Interviewer: How does an antibody grip a patch of strands and loops where charged, polar and hydrophobic side chains lie side by side? That is the problem posed by this site on beta-L-arabinobiosidase (HypBA2) from Bifidobacterium longum.

The target is: TNVDSASKSTTNVAKDADVTGTTYAEKDTNYPAKNAVDGKTVMESFWGTKGSENKTDTLNIKFKDGKQKIDDIRLYFYQSSSSQTISGYAEPANYKLEYQKDDGTWAPIADQVRTPNYAGANYNRIQFTPVETTTIRVTFTPQAGMAVGVKEIEAYNT

The starting Fv is: VH: QVQLVQSGAEVKKPGASVKVSCKAFGYTFTSYYLHWVRQAPGQGLEWVGWINPDSGDTNYAQKFQGRVTMTRDTSISTAYMELSRLRSDDTAVYYCARVRWGYDAFDIWGQGTMVTVSS VL: DIQMTQSPSSVSASVGDRVTIACRASESISTYLNWYQQRPGKAPQLLIYAASSLQSGVPSRFSGSGSGTDFTLTINSLQPEDFATYYCQQSWYTPWTFGGGTKLEIK

In silico complex, binder last:
């Protein structure tokens, strides 16, 4: 029993999550939403919003094991460079983190400490007052003229 | 005590520039975005833009793009808003306000700086 | 830009009354809706954040509700110090925008 409790701080509960409800990924077969939760942070495995006509796009993450307690989210963005064949991607201008309450309504995740405090080009760690939820979602506002690529989103109880 | 203290009232002629300061007390200046909001006499509130005091990055409302510059000096925990090519309809009280993380709400406001533009 | 429509523009009420102020967003803003109180000659003060959460130090007679596009601020048992102008504001998408305000006058 104690072994199960000890493993919670190292378990990414977002891995292989149900991403149904993601606003764009159902239209982009090259970079589907499941790439953001497949446990890979390499450049070829990301969810991409290129071609979206939406002002913002939302990645929806329903945990495979149901309700989880989380206090730590990690976001890994893809950004294009001159040495890469995939163009038009940069970290978002802004992202919003929400969790689903038991009654099905959404609330912002409270008391966030972001490292860095802007959307960092690659790695972002967001720590917060713990929530218990089945589902989180992240809404991205892209930089002007760019699309958003999410290599991975992870969620932990630390 | 957490507070934002702004510079004093300014009277300017059309075509001039104004630079309003906002000094932070009682919290870590670089940990919170600062926004600027203005209110013309008898009117509602209008968002001008924000600055990230850590990075220096800014975002301005389209209406002010090209006329507003937001800067900061982290050594004295002070943010600045400069508005150029002033017009009579820029007459307003200018507020700085701190954003509460995650909720994105203005939890601390400066006392306001009246800027009057008249010939 | 997200337009915020606030109603009524003014209301006159008696001490002890229940007052409801409405705010409508031109598109969904989830629960990123804040309410501010501004007394004459003073800076605005945060009352409600995240649509329904009460800011520390704000009396419990204030409450907020709503999500998506339709939001309300309710003041139960109106007090003389509640004479002020109330603003809603969305923080979902820049530019952040305010409602036109509701001036509350005490009879």
């Amino acid at each position: 029993t104690n072994v199960d409790s000890a493993s919670k701080s190292t378990t990414n509960v977002a891995k292989d999550a149900d991403v149904t409800g993601t606003t764009y990924a159902e239209k982009d077969t090259n970079y589907p939403a499941k790439n953001a939760v497949d446990g890979k942070t390499v450049m070829e495995s990301f969810w991409g919003t290129k071609g979206s006509e939406n002002k913002t796009d939302t990645l929806n993450i329903k945990f495979k094991d149901g309700k989880q307690k989380i206090d730590d989210i990690r976001l890994y963005f893809y950004q294009s460079s001159s040495s890469q064949t995939i163009s038009g991607y940069a970290e978002p201008a802004n992202y919003k983190l929400e969790y689903q309450k038991d009654d099905g309504t959404w609330a912002p995740i409270a008391d966030q400490v972001r490292t860095p405090n802007y959307a960092g080009a690659n790695y972002n760690r967001i720590q917060f007052t713990p929530v218990e939820t089945t589902t989180i979602r992240v809404t991205f506002t892209p930089q002007a003229g760019m699309a958003v690529g999410v290599k991975e989103i992870e969620a932990y109880n630390t | 005590q957490v507070q934002l203290v702004q510079s004093g009232a300014e009277v300017k002629k059309p075509g001039a520039s104004v630079k309003v300061s906002c000094k932070a007390f009682g919290y870590t200046f670089t940990s919170y975005y600062l926004h600027w909001v203005r209110q013309a006499p008898g009117q509602g509130l209008e968002w001008v833009g924000w600055i990230n005091p850590d990075s220096g990055d800014t975002n301005y409302a389209q209406k002010f793009q090209g006329r507003v510059t937001m800067t900061r000096d982290t050594s004295i925990s002070t943010a600045y808003m400069e508005l150029s090519r002033l017009r009579s309809d820029d007459t307003a009280v200018y507020y700085c306000a701190r954003v509460r993380w995650g909720y994105d709400a203005f939890d601390i406001w400066g006392q306001g700086t009246m800027v009057t533009v008249s010939s | 830009d997200i337009q915020m429509t606030q109603s009524p523009s003014s209301v006159s009420a008696s001490v002890g009354d229940r007052v409801t102020i409405a705010c409508r967003a031109s598109e969904s803003i989830s629960t990123y809706l804040n309410w501010y109180q501004q007394r004459p000659g003073k800076a605005p003060q945060l009352l409600i954040y995240a649509a329904s959460s009460l800011q520390s130090g704000v009396p419990s007679r204030f409450s907020g509700s709503g999500s998506g596009t339709d939001f309300t601020l309710t003041i139960n048992s109106l007090q003389p110090e509640d004479f002020a102008t109330y603003y809603c504001q969305q923080s979902w998408y820049t530019p952040w925008t305010f409602g036109g305000g509701t001036k509350l006058e005490i009879k």

Designer: All structures and binding outcomes here are computed, with no experiment behind them. HC and LC mark the heavy and light chains, each numbered sequentially, and unprefixed residues are the target's. Each candidate is compared with the parent sequence, the best design so far.

Interviewer: What happens to binding with HC D57N, HC V99I and LC T94Y?

Designer: It is predicted to deteriorate. None of these positions holds a steady contact before or after. Elsewhere, packing on Tyr118 appears, but HC Trp101 leaves Gln112 and LC Tyr93 leaves Thr141, so the harm may be indirect.

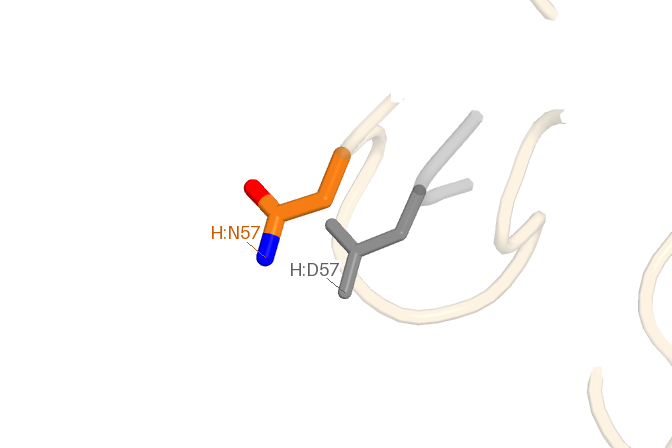
HC D57N is shown with the old side chain gray and the new orange, with no target residue (blue in close-ups) near enough to draw. These views use one predicted model apiece and draw its polar contacts as dashes; the description keeps to bonds found in a majority of the models.

Interviewer: Does LC Y93T give better affinity?

Designer: No, predicted affinity is far poorer. This CDR-L3 tyrosine rests against Lys55, Thr56 and Thr141, and with threonine no reliable binding arrangement emerges. The starting interface may depend on that broad ring.

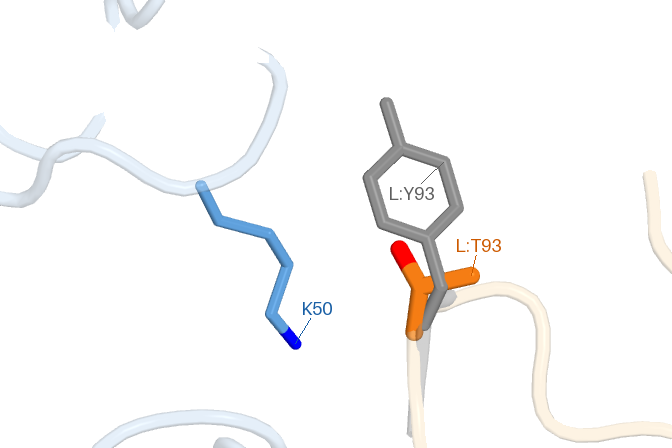
LC Y93T is shown near Lys50, with the old binder laid onto the new pose.

Interviewer: How does binding shift with LC T94Y and LC W96Y?

Designer: Sharply downward, in the prediction. Neither original CDR-L3 residue steadily touches the target, and the candidate's placement is too uncertain for contacts to explain the loss.

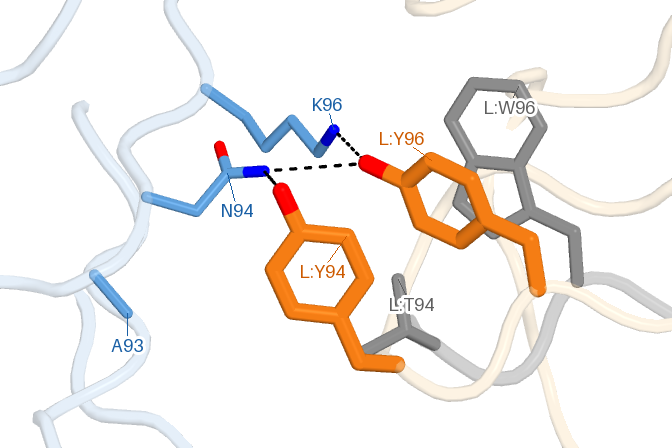
LC W96Y and LC T94Y are shown with Ala93, Asn94 and Lys96.

Interviewer: Would HC D57N, R100W, W101H and G102A, with LC W96Y, bind less well?

Designer: No, it is expected to bind better, and becomes the parent sequence. The pose shifts. In CDR-H3, HC His101 lies against Asn117 and Tyr118, whereas tryptophan lay against Gln112. HC Ala102, a methyl larger than glycine, meets Gln112 and Arg114, while HC Trp100 loses arginine's faint contact with Asp111. HC Asn57 and LC Tyr96 add hydrogen bonds to Gln143 and Asn94, respectively. Together these apparently outweigh losing the salt bridge from LC Glu27 to Lys55, though no single swap can claim credit.

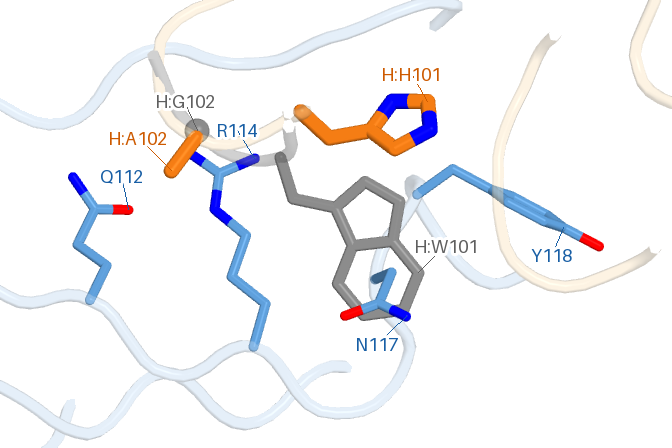
HC W101H and HC G102A are shown with Gln112, Arg114, Asn117 and Tyr118, with the old binder laid onto the new pose.

Interviewer: What happens with HC N52K and HC D54M?

Designer: Predicted binding probably deteriorates, though that is uncertain. In CDR-H2, HC Lys52 keeps the packing on Tyr118 and adds a salt bridge to Glu91, but methionine gives up the hydrogen bond from HC Asp54 to Tyr118. The new charge pair may not repay the cost of shedding water.

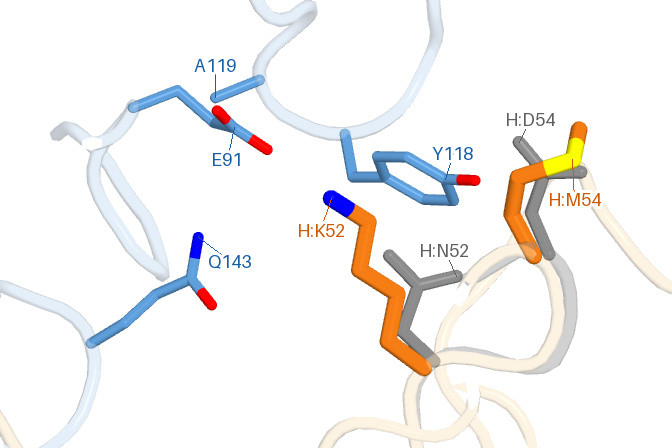
HC N52K and HC D54M are shown with Glu91, Tyr118, Ala119 and Gln143.

Interviewer: Does LC T94Y alone improve affinity?

Designer: No, modelled affinity is about equal. Threonine only grazes Thr141, while tyrosine packs there and hydrogen-bonds to Asn94. However, HC Asp104 loses its salt bridge to Lys96 and HC Asn57 its bond to Gln143, suggesting an even trade.

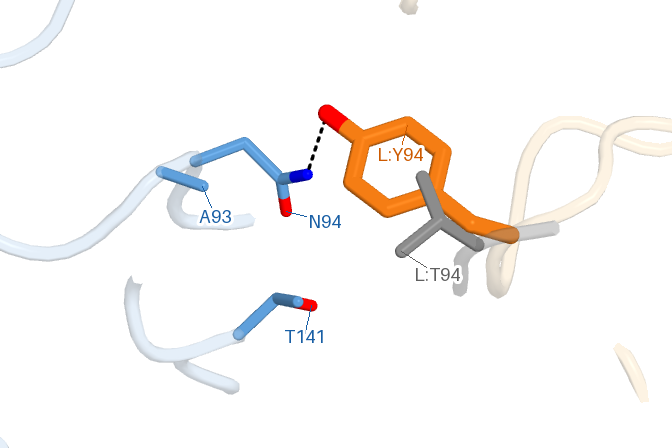
LC T94Y is shown with Ala93, Asn94 and Thr141.

Interviewer: How does binding shift, if at all, with HC S31G, HC D54N and LC S53R?

Designer: Essentially no shift is predicted. HC Gly31 gains a backbone hydrogen bond to Asn117, and LC Arg53 pairs with Asp111. Against that, HC positions 52 and 54 loosen their hold on Tyr118, perhaps cancelling the gains.

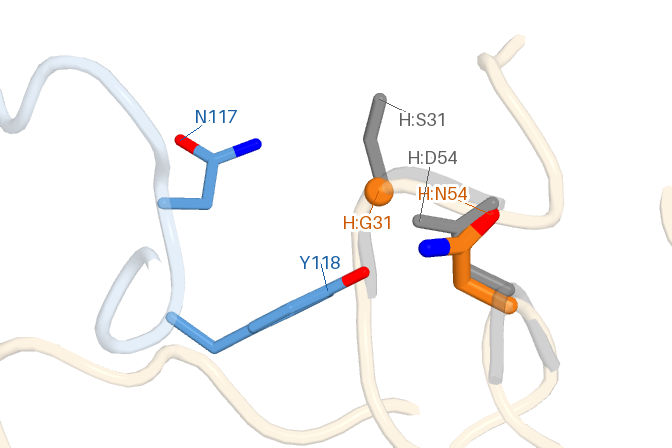
HC S31G and HC D54N are shown with Asn117 and Tyr118.

Interviewer: Would HC S31G with LC T31S bind less well?

Designer: No, it is predicted to bind better, and both swaps carry forward. In CDR-H1, glycine's backbone bonds to Asn117, which serine only brushed, possibly because glycine bends more freely. In CDR-L1, serine keeps threonine's contact with Pro108, and LC Tyr32 joins it there. The glycine brought no net gain in the previous combination, so credit stays with the pair.

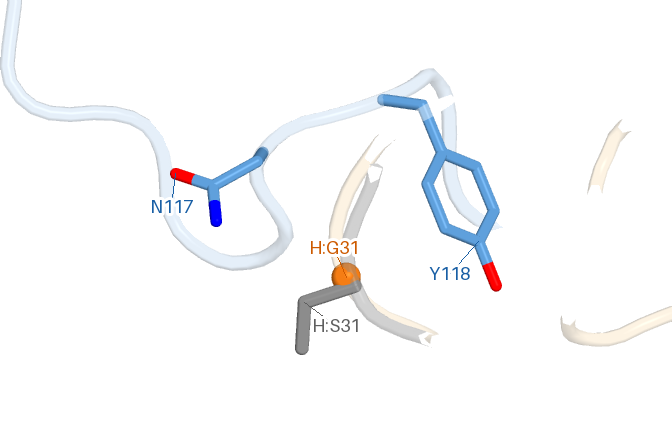
HC S31G is shown with Asn117 and Tyr118.

Interviewer: What happens with LC S53R and LC Y93T?

Designer: Computed binding stays level. Threonine largely lets go of Lys55 and Thr56, but LC Asp1 and the LC Thr94 backbone pick up Lys55, and arginine reaches Ala110. This parent sequence seems less dependent on LC Tyr93 than the start is.

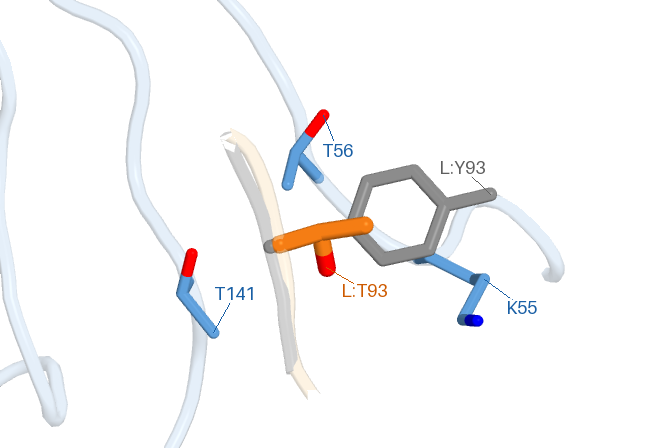
LC Y93T is shown with Lys55, Thr56 and Thr141.

Interviewer: Does LC Y93T with LC T94Y give better affinity?

Designer: No, about equal affinity is expected. LC Thr93 keeps Lys55 but loses Thr56. LC Tyr94 bonds to Asn94, covers Thr141 and reaches Lys55 through its backbone. The salt bridge from HC Asp104 to Lys96 again disappears, which may offset this.

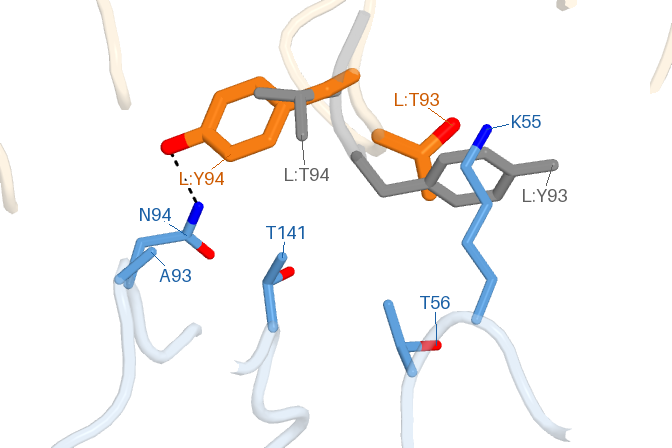
LC Y93T and LC T94Y are shown with Lys55, Thr56, Ala93, Asn94 and Thr141.

Interviewer: How does LC S53R alone shift binding?

Designer: It doesn't appreciably, by the prediction. This CDR-L2 serine has no steady partner, and arginine merely skims Ala110, as might be expected at an interface's rim.

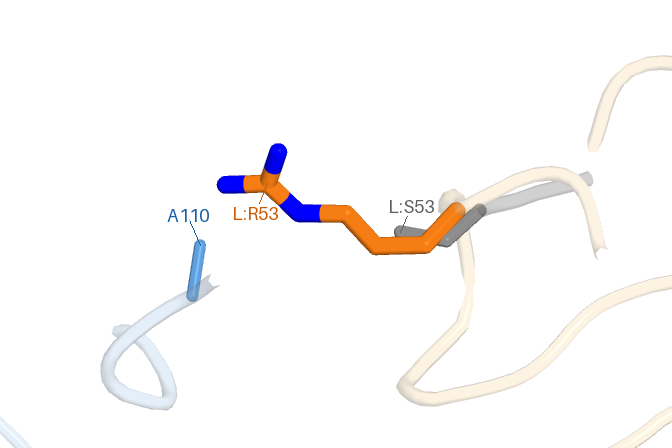
LC S53R is shown with Ala110.

Interviewer: Would HC N52Y with HC A102W bind less well?

Designer: Yes, weaker binding is predicted. Both rings keep the earlier packing and also reach Asn117. Yet HC Tyr32 leaves Asn117, and hydrogen bonds from HC Asp54 to Tyr118 and HC Asn57 to Gln143 vanish. The added bulk may displace its neighbours.

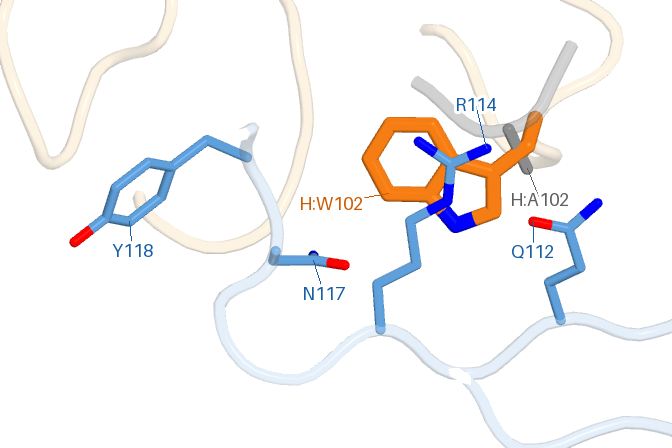
HC A102W is shown with Gln112, Arg114, Asn117 and Tyr118.

Interviewer: What happens with HC D54N, LC Y93T and LC T94Y?

Designer: Predicted binding improves slightly, making this the parent sequence. LC Tyr94 again engages Lys55, Asn94 and Thr141, while LC Thr93 barely reaches the target and the Lys96 salt bridge goes. The LC pair alone was level, which points to HC D54N in this setting. That swap loses a hydrogen bond to Tyr118, so the contacts don't explain the gain.

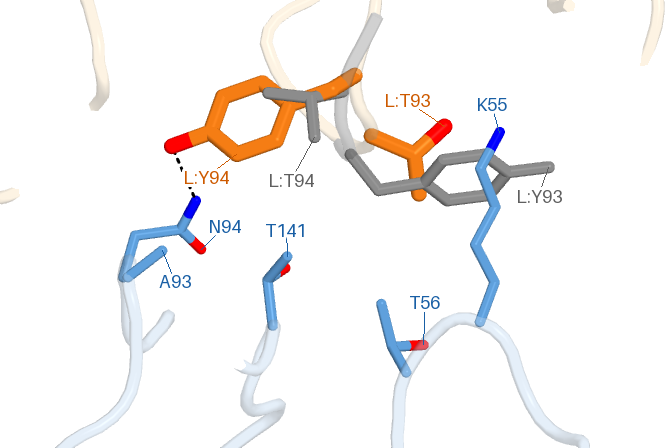
LC T94Y and LC Y93T are shown with Lys55, Thr56, Ala93, Asn94 and Thr141.

Interviewer: Do HC H101I, LC S30Y and LC Y94N give better affinity?

Designer: No, modelled affinity is far poorer. HC Ile101 sits at Asn94, abandoning histidine's contacts with Arg114, Asn117 and Tyr118, and CDR-H1 loses contacts there too. LC Tyr30 drops serine's hydrogen bond to Glu98, and LC Asn94 keeps none of tyrosine's partners. The Lys96 salt bridge returns without rescuing binding, and any of the three swaps could be responsible.

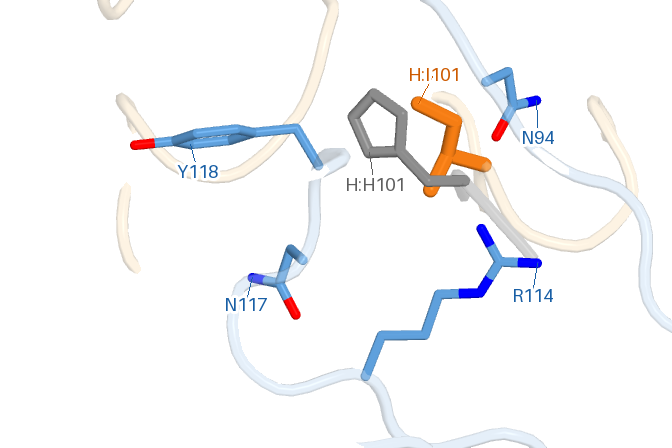
HC H101I is shown with Asn94, Arg114, Asn117 and Tyr118.

Interviewer: Which design comes out best?

Designer: The one carrying HC S31G, D54N, D57N, R100W, W101H and G102A, with LC T31S, Y93T, T94Y and W96Y. It is predicted to bind far better than the start, with a confidently modelled interface.

Its sequence is: VH: QVQLVQSGAEVKKPGASVKVSCKAFGYTFTGYYLHWVRQAPGQGLEWVGWINPNSGNTNYAQKFQGRVTMTRDTSISTAYMELSRLRSDDTAVYYCARVWHAYDAFDIWGQGTMVTVSS VL: DIQMTQSPSSVSASVGDRVTIACRASESISSYLNWYQQRPGKAPQLLIYAASSLQSGVPSRFSGSGSGTDFTLTINSLQPEDFATYYCQQSWTYPYTFGGGTKLEIK

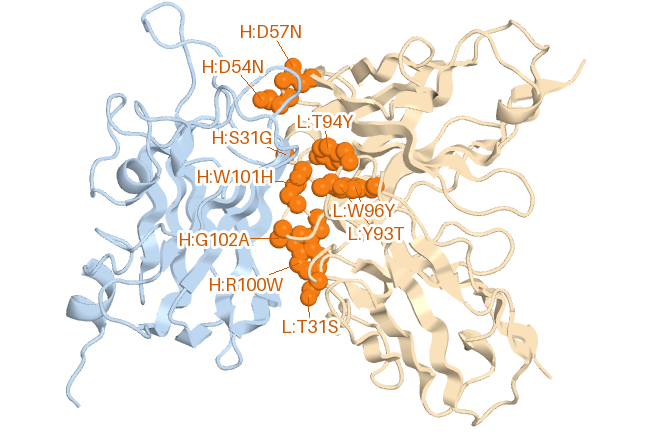
The final complex is shown with the target pale blue, the binder pale orange and the side chains that differ from the start as orange spheres.

Interviewer: What does this target want from a binder?

Designer: The predictions favor rings around Asn117 and Tyr118, supplied by HC Tyr32, Tyr33 and His101, with backbone bonds from HC Thr30 and Gly31. They favor small HC Ala102 against Gln112 and Arg114, HC Tyr103 bonding to the nearby target backbone, and an amide at HC 57 for Gln143.

Across the strands, they favor aromatic LC Tyr32 and Trp92 against Lys96, small polar LC Ser30 at Glu98, and a tyrosine at LC 93 or 94 near Lys55. They argue against adding bulk at HC 52 and 102 together, replacing several anchoring residues at once, or counting on an extra salt bridge to improve binding.